Interviewer: The target is a DUF2914 domain-containing protein from Nautiliaceae, and the binder is a nanobody of 118 residues. Residues are numbered sequentially along each chain, not by an antibody scheme. Here are the two starting sequences.

Target: MKKILLLCFTLITLFGYDVKEFVTCKDVQNLTPVEITDKFTTADKKVYAFAYFTNIEENSLIDFIWEKEVNGIWKLYADIQLPIFAGVRWRTYSNITIRPFFTGKWRVSIVEGNDTIDTKEFYITEANETK

Starting nanobody: QVQLQESGGGLVQAGGSLRLSCAASGSSFSRYINGWYRQAPGKEREFVAAINTDGSTIYADSVKGRFTISRDNAKNTVYLQMNSLKPEDTAVYYCAVSHPESGSYRYWGQGTQVTVSS

Backbone model:
């Protein structure tokens, strides 16, 4: 009885890679995140999410899931699927283009199948047009 | 420097087939990871398929079993065989190449239109 439960639990939780880095940033240049931050304005062009995977045991397909909090509820904005190949390391990123009504609280998650692997929250505020 | 040229797009009825080609010049495909992406009007560009330097492949769930990516290193050409086409497959299809350790696709083709009618 106990061994059956342990086996089922073990099968549900296995990942074939490590997430070495997962950040939000203002740009990605030469496979490197630039201006790592969780705070953006409507004057910024894009929000990037950068992920660095290592020790990847088998070819995998992951999703970057972008969500905005609206009235206390997370609303799906985008689901961007990206390949990661087996090997020593793999760097990839996803982005969204900032639009004026995007102000508020956001999150981006790495997901494989039904498993959320990691999540980063970030904020977009109105640019001070100082006008 | 890599230059990519797609071909093989067109109009096809649902259930039909098309074969897209992507020819490269300036570099050998054997050193790069090749991918196909597509973009429908008003949507984000989405992953379709990729082939690694060792020939292993990854497919988006929406095309798995219907699409096949392959590579001919002697011709510096990557193919996407698209079978059992659905109206949802209508998009501009882009060929891209990436550094072997990265999903950062640096060189993109101009795209080829695929239109699947009911």
């Amino acid at each position: 009885m106990k061994k059956i439960l342990l086996l089922c639990f073990t099968l549900i939780t296995l990942f074939g890679y490590d997430v070495k880095e997962f950040v939000t940033c203002k740009d990605v240049q030469n496979l490197t995140p630039v201006e790592i931050t969780d705070k953006f304005t409507t004057a910024d062009k894009k929000v990037y999410a950068f992920a660095y995977f290592t020790n990847i045991e088998e070819n995998s397909l992951i999703d970057f899931i972008w969500e905005k909090e609206v009235n206390g509820i997370w609303k799906l904005y985008a689901d961007i699927q990206l390949p990661i190949f087996a090997g020593v390391r793999w760097r990839t990123y996803s982005n969204i283009t900032i639009r004026p009504f995007f102000t508020g609280k956001w999150r981006v998650s790495i997901v494989e199948g039904n498993d959320t692997i990691d999540t980063k929250e970030f904020y977009i505020t109105e640019a001070n047009e100082t006008k | 420097q890599v230059q990519l040229q797609e071909s093989g797009g067109g109009l096809v009825q649902a259930g039909g087939s098309l074969r897209l080609s992507c020819a490269a010049s300036g570099s050998s495909f054997s050193r790069y990871i090749n991918g196909w992406y597509r973009q429908a009007p008003g949507k984000e560009r989405e992953f379709v398929a990729a082939i690694n330097t060792d020939g292993s492949t990854i497919y988006a769930d929406s095309v798995k079993g219907r699409f096949t990516i392959s590579r001919d290193n002697a011709k510096n050409t990557v193919y996407l065989q698209m079978n059992s086409l659905k109206p949802e497959d209508t998009a501009v299809y882009y060929c891209a190449v990436s550094h072997p350790e990265s999903g950062s696709y640096r060189y993109w083709g101009q795209g080829t239109q695929v239109t699947v009618s009911s």

How does the starting design sit?

Designer: In the modelled complex, it lies across neighbouring strands of the target and the loops beside them. Binder Ile33, in CDR1, rests against target Phe85 and Trp90. Framework Phe47 covers target Leu61, Gln81 and Pro83. In CDR2, Ala50 meets Pro83 and Phe85, Asn52 meets Phe85, Ser56 hydrogen-bonds to Asn59, and Ile58 nestles among Asn59, Leu61, Pro83 and Phe85. In CDR3, Glu101 forms a salt bridge with target Arg89, Gly103 pairs backbone to backbone with Arg91, and Ser102 and Ser104 touch Leu31.

Interviewer: How far can these effects be trusted?

Designer: Every one is an interface score from a structure prediction model, and no experiment has confirmed any of them.

Interviewer: Start with CDR2. The p.Ser56Phe mutation replaces a small polar residue beside target Asn59 with a large aromatic one. What happens?

Designer: Predicted affinity is essentially unchanged, so the parent sequence stays as it is. Ser56 has a hydrogen bond to Asn59; Phe56 has only light contact with Asn59 and Phe85. Perhaps the added aromatic surface roughly offsets the lost polar contact.

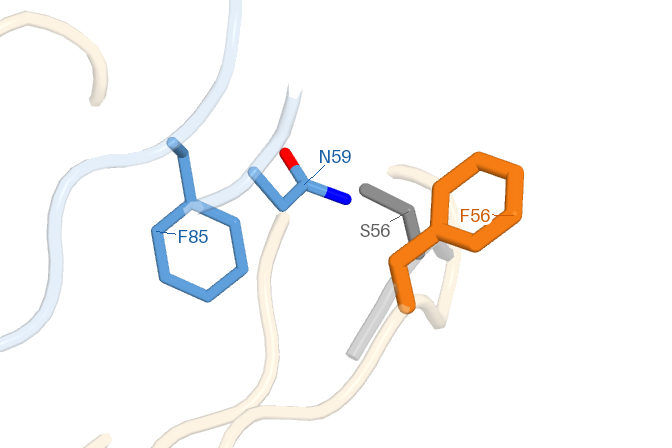
Close-up of p.Ser56Phe, with the old side chain in gray, the new one in orange and target residues Asn59 and Phe85 in blue. Dashes in these pictures mark polar contacts in a single prediction; the text follows the consensus of the predictions, so the two can differ.

Interviewer: The same position again, now with p.Ser56Val: small, but hydrophobic.

Designer: This mutant is expected to bind about as well as the parent sequence, which is kept. Val56 settles against target Phe85, and the hydrogen bond to Asn59 goes. Elsewhere, the side chain of Ser102 gains a hydrogen bond to the backbone of Arg91, and that of Ser104 gains bonds to Thr92 and to the backbone of Tyr93, while Ile58 loses Pro83. Gains and losses may simply cancel.

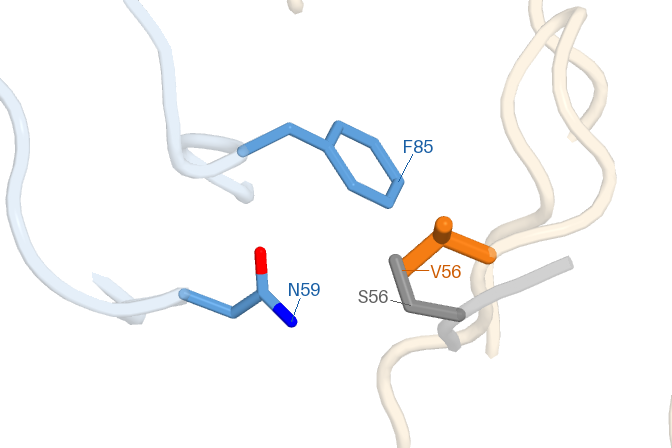
Close-up of p.Ser56Val beside target residues Asn59 and Phe85.

Interviewer: Now two CDR3 serines lose their side chains together: p.Ser102Gly/p.Ser104Gly. Both touch target Leu31 in the parent sequence.

Designer: The model sees no real difference, and the parent sequence is retained. Both glycines keep only glancing contacts, Gly102 near Leu31, Trp90 and Arg91, and Gly104 near Arg91, Thr92 and Tyr93. Binder His99 now leans on Leu31, and the side chain of Arg106 hydrogen-bonds to the backbone of Val28. Those new contacts may compensate for the missing serines.

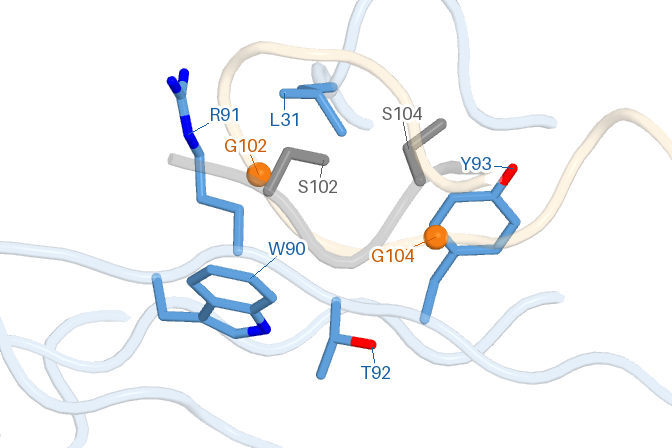
Close-up of p.Ser102Gly/p.Ser104Gly, with target residues Leu31, Trp90, Arg91, Thr92 and Tyr93.

Interviewer: Next, p.Ile58Leu/p.Gly103Leu. The first swaps one hydrophobic side chain for another in CDR2; the second puts a side chain on a CDR3 glycine.

Designer: No gain or loss in predicted affinity, so neither mutation is carried forward. Leu58 touches the same four target residues as Ile58. Leu103 keeps the backbone pairing with Arg91 and adds contact with Pro83 and Trp90. The contacts don't say why that extra hydrophobic surface brings no benefit, and the pair can't tell us what either mutation does alone.

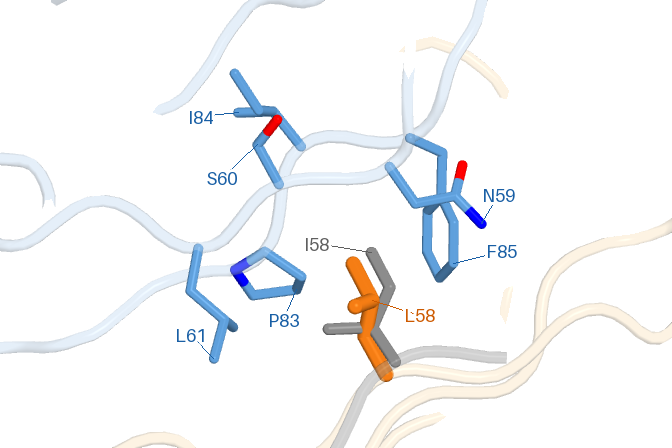
Close-up of p.Ile58Leu/p.Gly103Leu, showing target residues Asn59, Ser60, Leu61, Pro83, Ile84 and Phe85.

Interviewer: Back to position 104 in CDR3, with p.Ser104Pro alone.

Designer: Predicted affinity rises clearly, and this mutant becomes the parent sequence. The contacts explain little: Ser104 touches target Leu31, whereas Pro104 only grazes Tyr93. One possible reason is that proline, being less polar than serine, is better suited to a spot beside an aromatic residue.

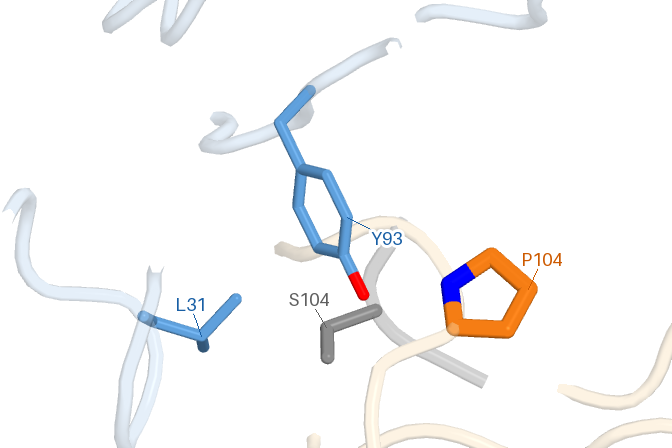
Close-up of p.Ser104Pro near target residues Leu31 and Tyr93.

Interviewer: With Pro104 in place, consider p.Asn52Gly/p.Ser56Asp in CDR2. One mutation removes a side chain next to target Phe85; the other adds a negative charge. In this parent sequence, Ser56 makes only light contact with Asn59 and Phe85.

Designer: This one is predicted to bind far more weakly, and the parent sequence stands. Gly52 hardly reaches Phe85, while Asp56 now lies against it. Ala50 also loses Phe85, and Glu101 loses its salt bridge with Arg89. New hydrogen bonds, from the Tyr37 side chain to the Gln81 backbone and from the Thr57 backbone to Asn59, don't rescue the prediction. A charged group against an aromatic ring may be part of the problem, but the two mutations can't be separated.

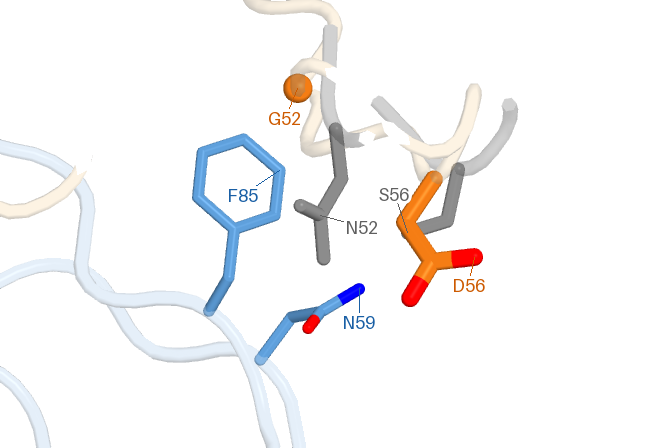
Close-up of p.Asn52Gly/p.Ser56Asp around target residues Asn59 and Phe85.

Interviewer: Then p.Ser56Asn, which stays polar and uncharged but is larger.

Designer: It is less likely to bind, by the model, and is not kept. Asn56 has the same faint contacts with Asn59 and Phe85 as Ser56, so the contacts don't account for the drop.

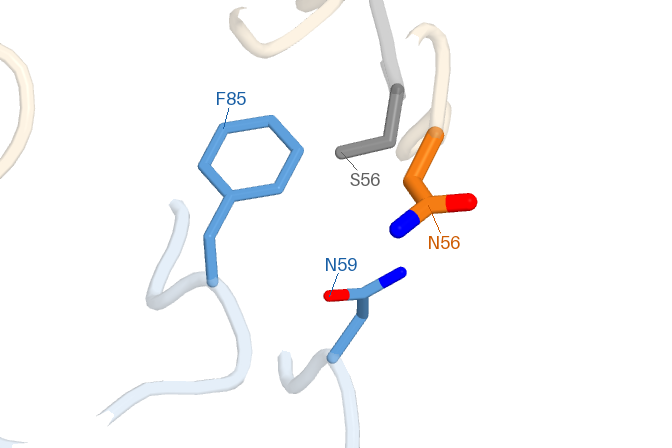
Close-up of p.Ser56Asn, with target residues Asn59 and Phe85.

Interviewer: What about p.Asn52Phe? It would place an aromatic ring where Asn52 meets target Phe85.

Designer: Predicted affinity falls sharply, and Asn52 stays. Asn52 has a settled contact with Phe85, but with Phe52 the model no longer places the binder with confidence, so no new contact can be read. The much larger side chain may be hard to fit here.

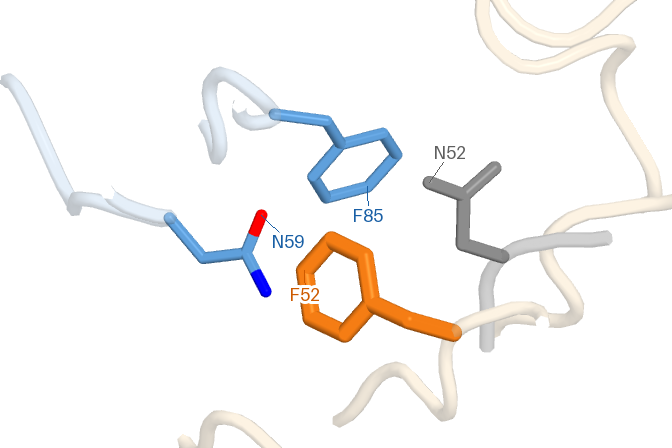
Close-up of p.Asn52Phe, with target residues Asn59 and Phe85.

Interviewer: And p.Asn52Ile, hydrophobic but not aromatic?

Designer: A weaker binder is expected, by a clear margin, so the parent sequence is unchanged. Ile52 still rests on Phe85, and Ile58 picks up Ser60. In CDR3, though, Glu101 loses a backbone pairing with Arg91, and Ser102 loses Leu31. Keeping the local contact is evidently not enough; the weakened CDR3 contacts may be where the cost lies.

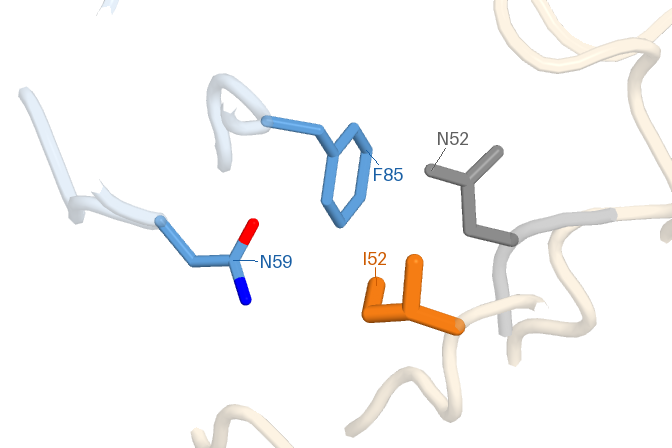
Close-up of p.Asn52Ile against target residues Asn59 and Phe85.

Interviewer: In CDR3, p.Ser102Asp adds a negative charge. Ser102 currently touches target Leu31 and Arg91.

Designer: The mutant is predicted to bind more weakly, and Ser102 remains. The whole binder shifts on the target. Asp102 now hydrogen-bonds to Tyr93 through its backbone, so the new acid itself shows no steady partner. Glu101 loses its salt bridge with Arg89 and Ala50 loses Phe85, although Tyr37, Asn52 and Thr57 gain contacts. A second acid right beside Glu101 may be unfavorable through charge repulsion.

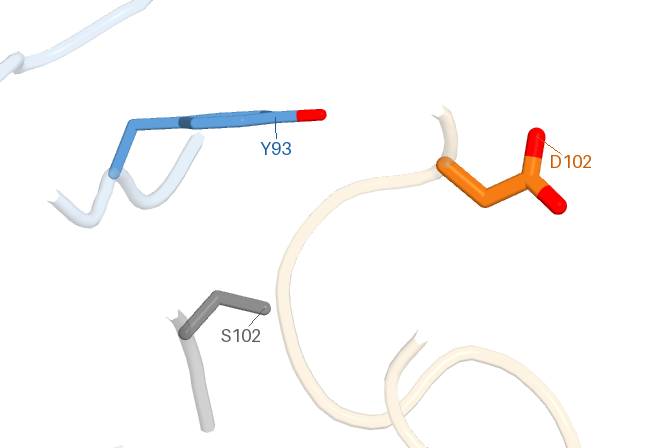
Close-up of p.Ser102Asp, with the old binder laid onto the new pose and target residue Tyr93 shown.

Interviewer: Now p.Glu101Tyr/p.Gly103Val. Glu101 holds the salt bridge with target Arg89 and a backbone pairing with Arg91; Gly103 also pairs with Arg91.

Designer: Predicted affinity falls, and neither mutation is adopted. Tyr101 only skims Arg89, Trp90 and Arg91. Val103 gains contact with Trp90, but its backbone pairing with Arg91 is gone. Losing a charge that complements arginine is a plausible cost, yet the pair doesn't show which mutation matters more.

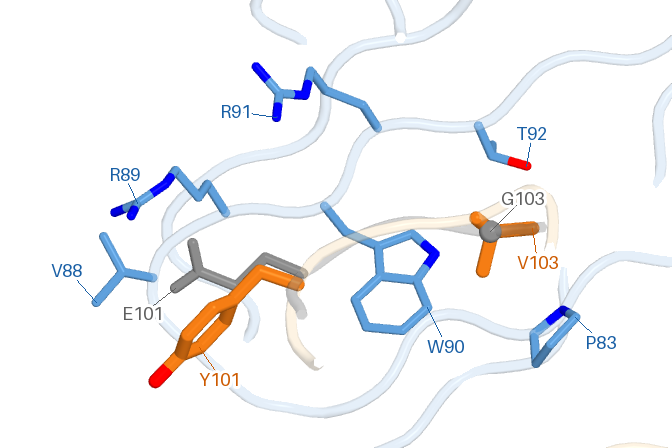
Close-up of p.Glu101Tyr/p.Gly103Val near target residues Pro83, Val88, Arg89, Trp90, Arg91 and Thr92.

Interviewer: Position 58 sits in a hydrophobic stretch of the interface. What does p.Ile58Trp do there?

Designer: It is expected to be a much weaker binder, and Ile58 is retained. Ile58 touches Asn59, Leu61, Pro83 and Phe85, while the model has no settled placement for the binder carrying Trp58. Size is the likely difficulty: tryptophan is hydrophobic too, but far bulkier.

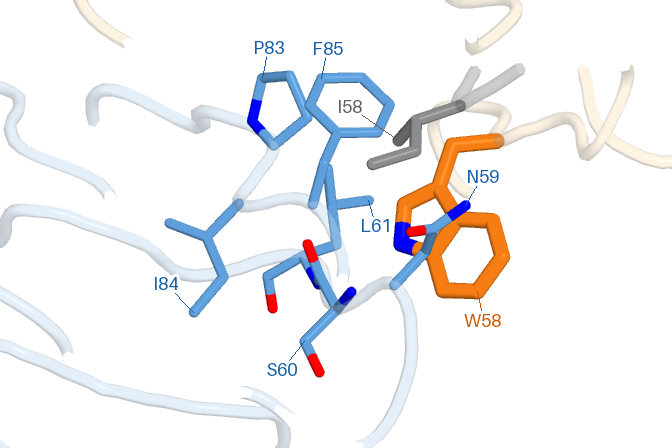
Close-up of p.Ile58Trp among target residues Asn59, Ser60, Leu61, Pro83, Ile84 and Phe85.

Interviewer: One more at position 56: p.Ser56Gln, a longer polar side chain.

Designer: By the model, this mutant is less likely to bind, so serine stays. Gln56 makes firmer contact with Phe85 than Ser56 does, but Glu101 loses its packing on Arg89 and its backbone pairing with Arg91, and Ser102 loses Leu31. The local gain may come at the expense of CDR3.

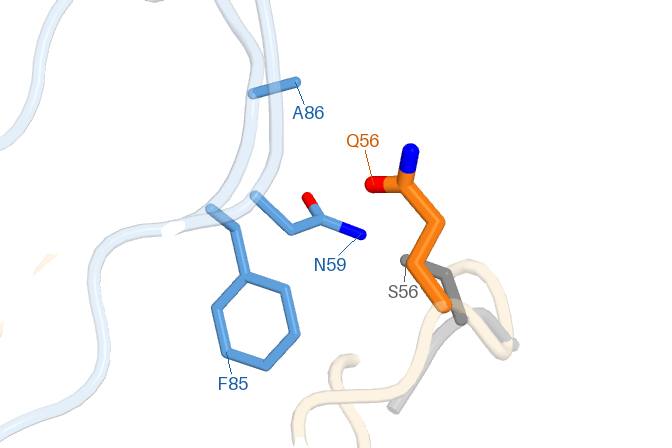
Close-up of p.Ser56Gln, with target residues Asn59, Phe85 and Ala86.

Interviewer: Another pair at 101 and 103: p.Glu101Ile/p.Gly103Tyr, one hydrophobic and one aromatic.

Designer: The prediction is much weaker binding, and the parent sequence holds. Ile101 can't form the salt bridge with Arg89 and only brushes Arg89 and Trp90. Tyr103 finds Leu31 but loses the backbone pairing with Arg91. Replacing an acid opposite arginine with an uncharged side chain probably hurts, though the share due to Tyr103 is unknown.

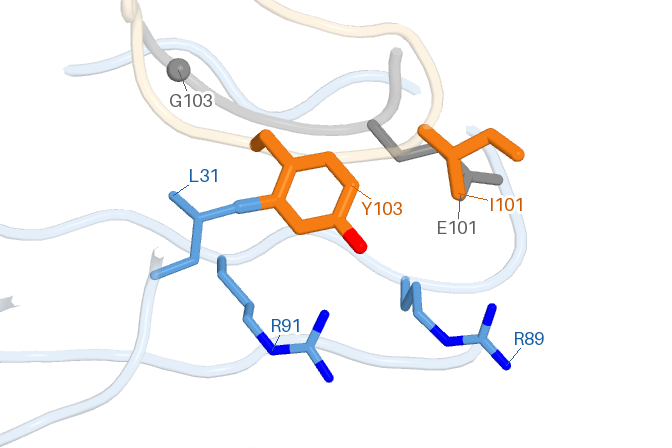
Close-up of p.Glu101Ile/p.Gly103Tyr, with the old binder laid onto the new pose and target residues Leu31, Arg89 and Arg91 shown.

Interviewer: Consider p.Ser102Gly/p.Tyr105Phe. The first removes a small polar side chain; the second removes only a hydroxyl from Tyr105, which has no steady contact with the target.

Designer: Predicted affinity rises clearly, and both mutations enter the parent sequence. Gly102 makes only slight contacts, but Phe105 now rests on target Pro83. Tyr37 hydrogen-bonds to the backbone of Gln81, and the backbones of Phe47 and Thr57 bond to Gln81 and Asn59. These accompany losses: Ala50 from Phe85, Ile58 from Leu61, and Glu101 from Arg89. Less polar Phe105 may suit the proline better, but the pair doesn't isolate its effect.

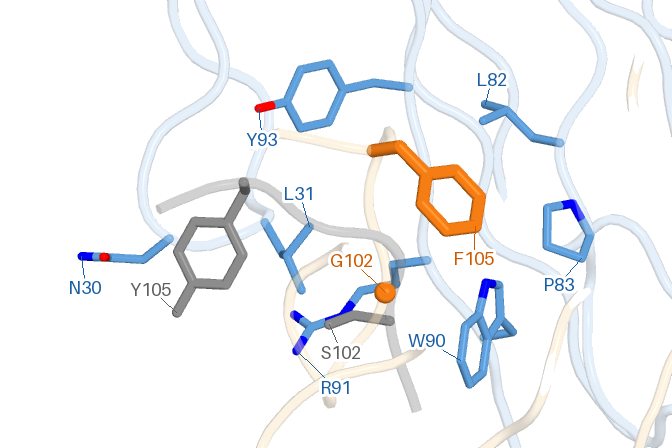
Close-up of p.Ser102Gly/p.Tyr105Phe, with target residues Asn30, Leu31, Leu82, Pro83, Trp90, Arg91 and Tyr93.

Interviewer: In that new background, p.Ile58Leu returns, this time alone. Ile58 now touches Asn59, Ser60, Pro83 and Phe85.

Designer: The mutant is predicted to bind more tightly, by a clear margin, and becomes the parent sequence. Leu58 gives up Phe85 but gains Leu61, keeping the other three contacts. Ser56 regains its hydrogen bond to Asn59, and the side chain of Arg106 bonds to Tyr93. Leucine and isoleucine match in size and polarity, so the difference may lie in how their branches meet Leu61.

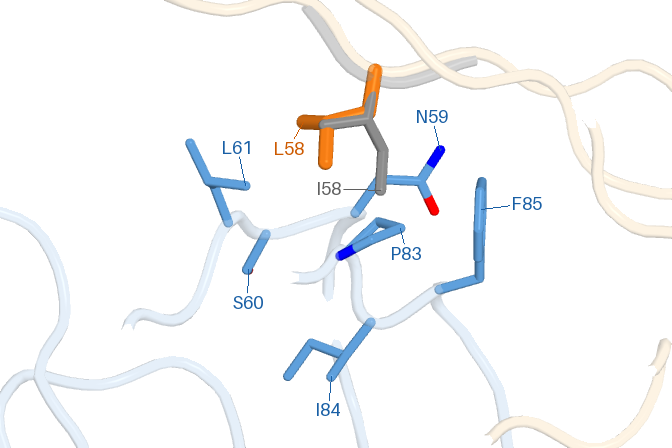
Close-up of p.Ile58Leu, with target residues Asn59, Ser60, Leu61, Pro83, Ile84 and Phe85.

Interviewer: Next is p.Pro104Val. Both side chains are nonpolar, and Pro104 now has firm contact with target Leu82 and Tyr93.

Designer: Predicted affinity drops heavily, so Pro104 stays. Val104 keeps Tyr93 but loses Leu82; Ala50 gains Phe85. The missing Leu82 contact may contribute, though it seems a small change for so large a fall.

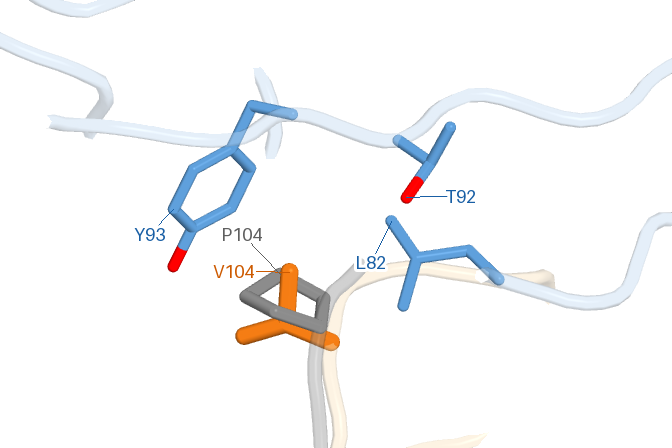
Close-up of p.Pro104Val beside target residues Leu82, Thr92 and Tyr93.

Interviewer: And p.Leu58Ile/p.Phe105Ala? Phe105 now lies against both Leu82 and Pro83 of the target.

Designer: Much weaker binding is predicted, and the parent sequence is kept. Ile58 trades Ser60 for Phe85, while Ala105 has no steady target contact. The hydrogen bonds from Tyr37 and Phe47 to Gln81 also disappear. The first mutation alone would only restore the previous parent sequence, a plain step down, so the size of this fall suggests that losing the aromatic ring adds to it.

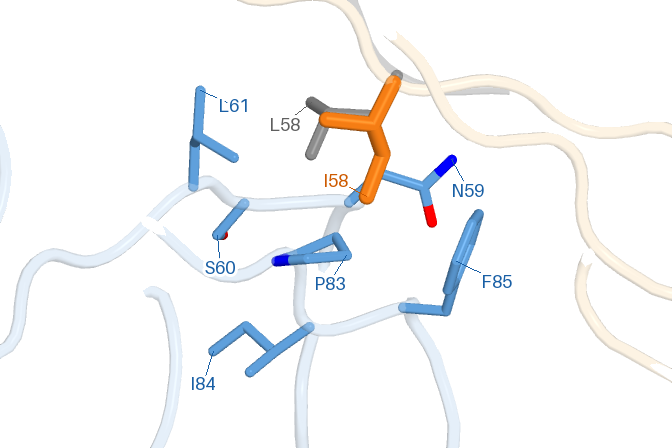
Close-up of p.Leu58Ile/p.Phe105Ala, with target residues Asn59, Ser60, Leu61, Pro83, Ile84 and Phe85.

Interviewer: Which sequence is the overall best?

Designer: The parent sequence at this point, carrying p.Ile58Leu/p.Ser102Gly/p.Ser104Pro/p.Tyr105Phe. It is predicted to bind far more tightly than the starting design, with a confidently modelled interface.

Final nanobody: QVQLQESGGGLVQAGGSLRLSCAASGSSFSRYINGWYRQAPGKEREFVAAINTDGSTLYADSVKGRFTISRDNAKNTVYLQMNSLKPEDTAVYYCAVSHPEGGPFRYWGQGTQVTVSS

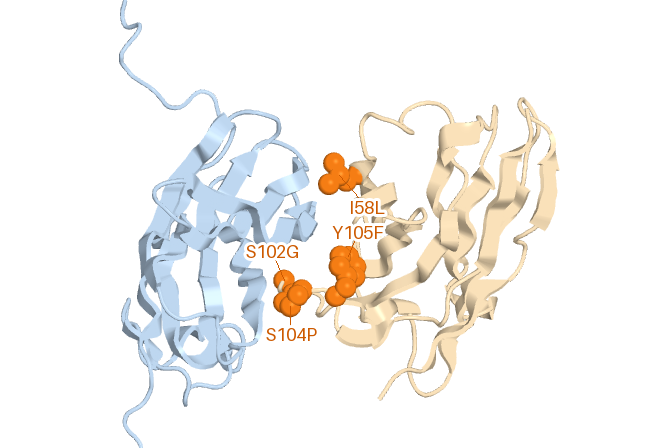
The whole final complex, with the target in pale blue, the binder in pale orange and the side chains that differ from the start as orange spheres.

Interviewer: What, then, does this target want from a binder?

Designer: The predictions favor a snug hydrophobic center with polar contacts around it. At position 58, a medium-sized aliphatic side chain suits target Leu61 and Pro83. Leucine is preferred in the later background, while tryptophan is too much. Phe47 and Ile33 also supply hydrophobic contact, though neither is varied here.

Interviewer: And the rest of CDR2?

Designer: Keep Asn52 against Phe85: isoleucine and phenylalanine both lower the prediction, as does glycine when paired with Asp56. Keep Ser56 small and polar, close to Asn59. Phenylalanine and valine are neutral in the starting background, but asparagine and glutamine are unfavorable later, and so is the pair containing aspartate.

Interviewer: What about CDR3?

Designer: Proline is favored at 104, near Leu82 and Tyr93, over both serine and valine. An aromatic side chain looks useful at 105, against Leu82 and Pro83; phenylalanine is the best supported, although its arrival is tied to Ser102Gly and its removal to Leu58Ile. At 102, glycine is tolerated and aspartate is disfavored. Gly103 is a sensible choice for pairing with Arg91, but its replacements are tested only in pairs, one of them neutral.

Interviewer: And Glu101?

Designer: Hold that one loosely. Both pairs that replace it do worse, yet its contact with Arg89 is not a steady feature of the final model. The broader caution is to avoid oversized side chains at 52 and 58, and not to assume that an added contact means better predicted binding.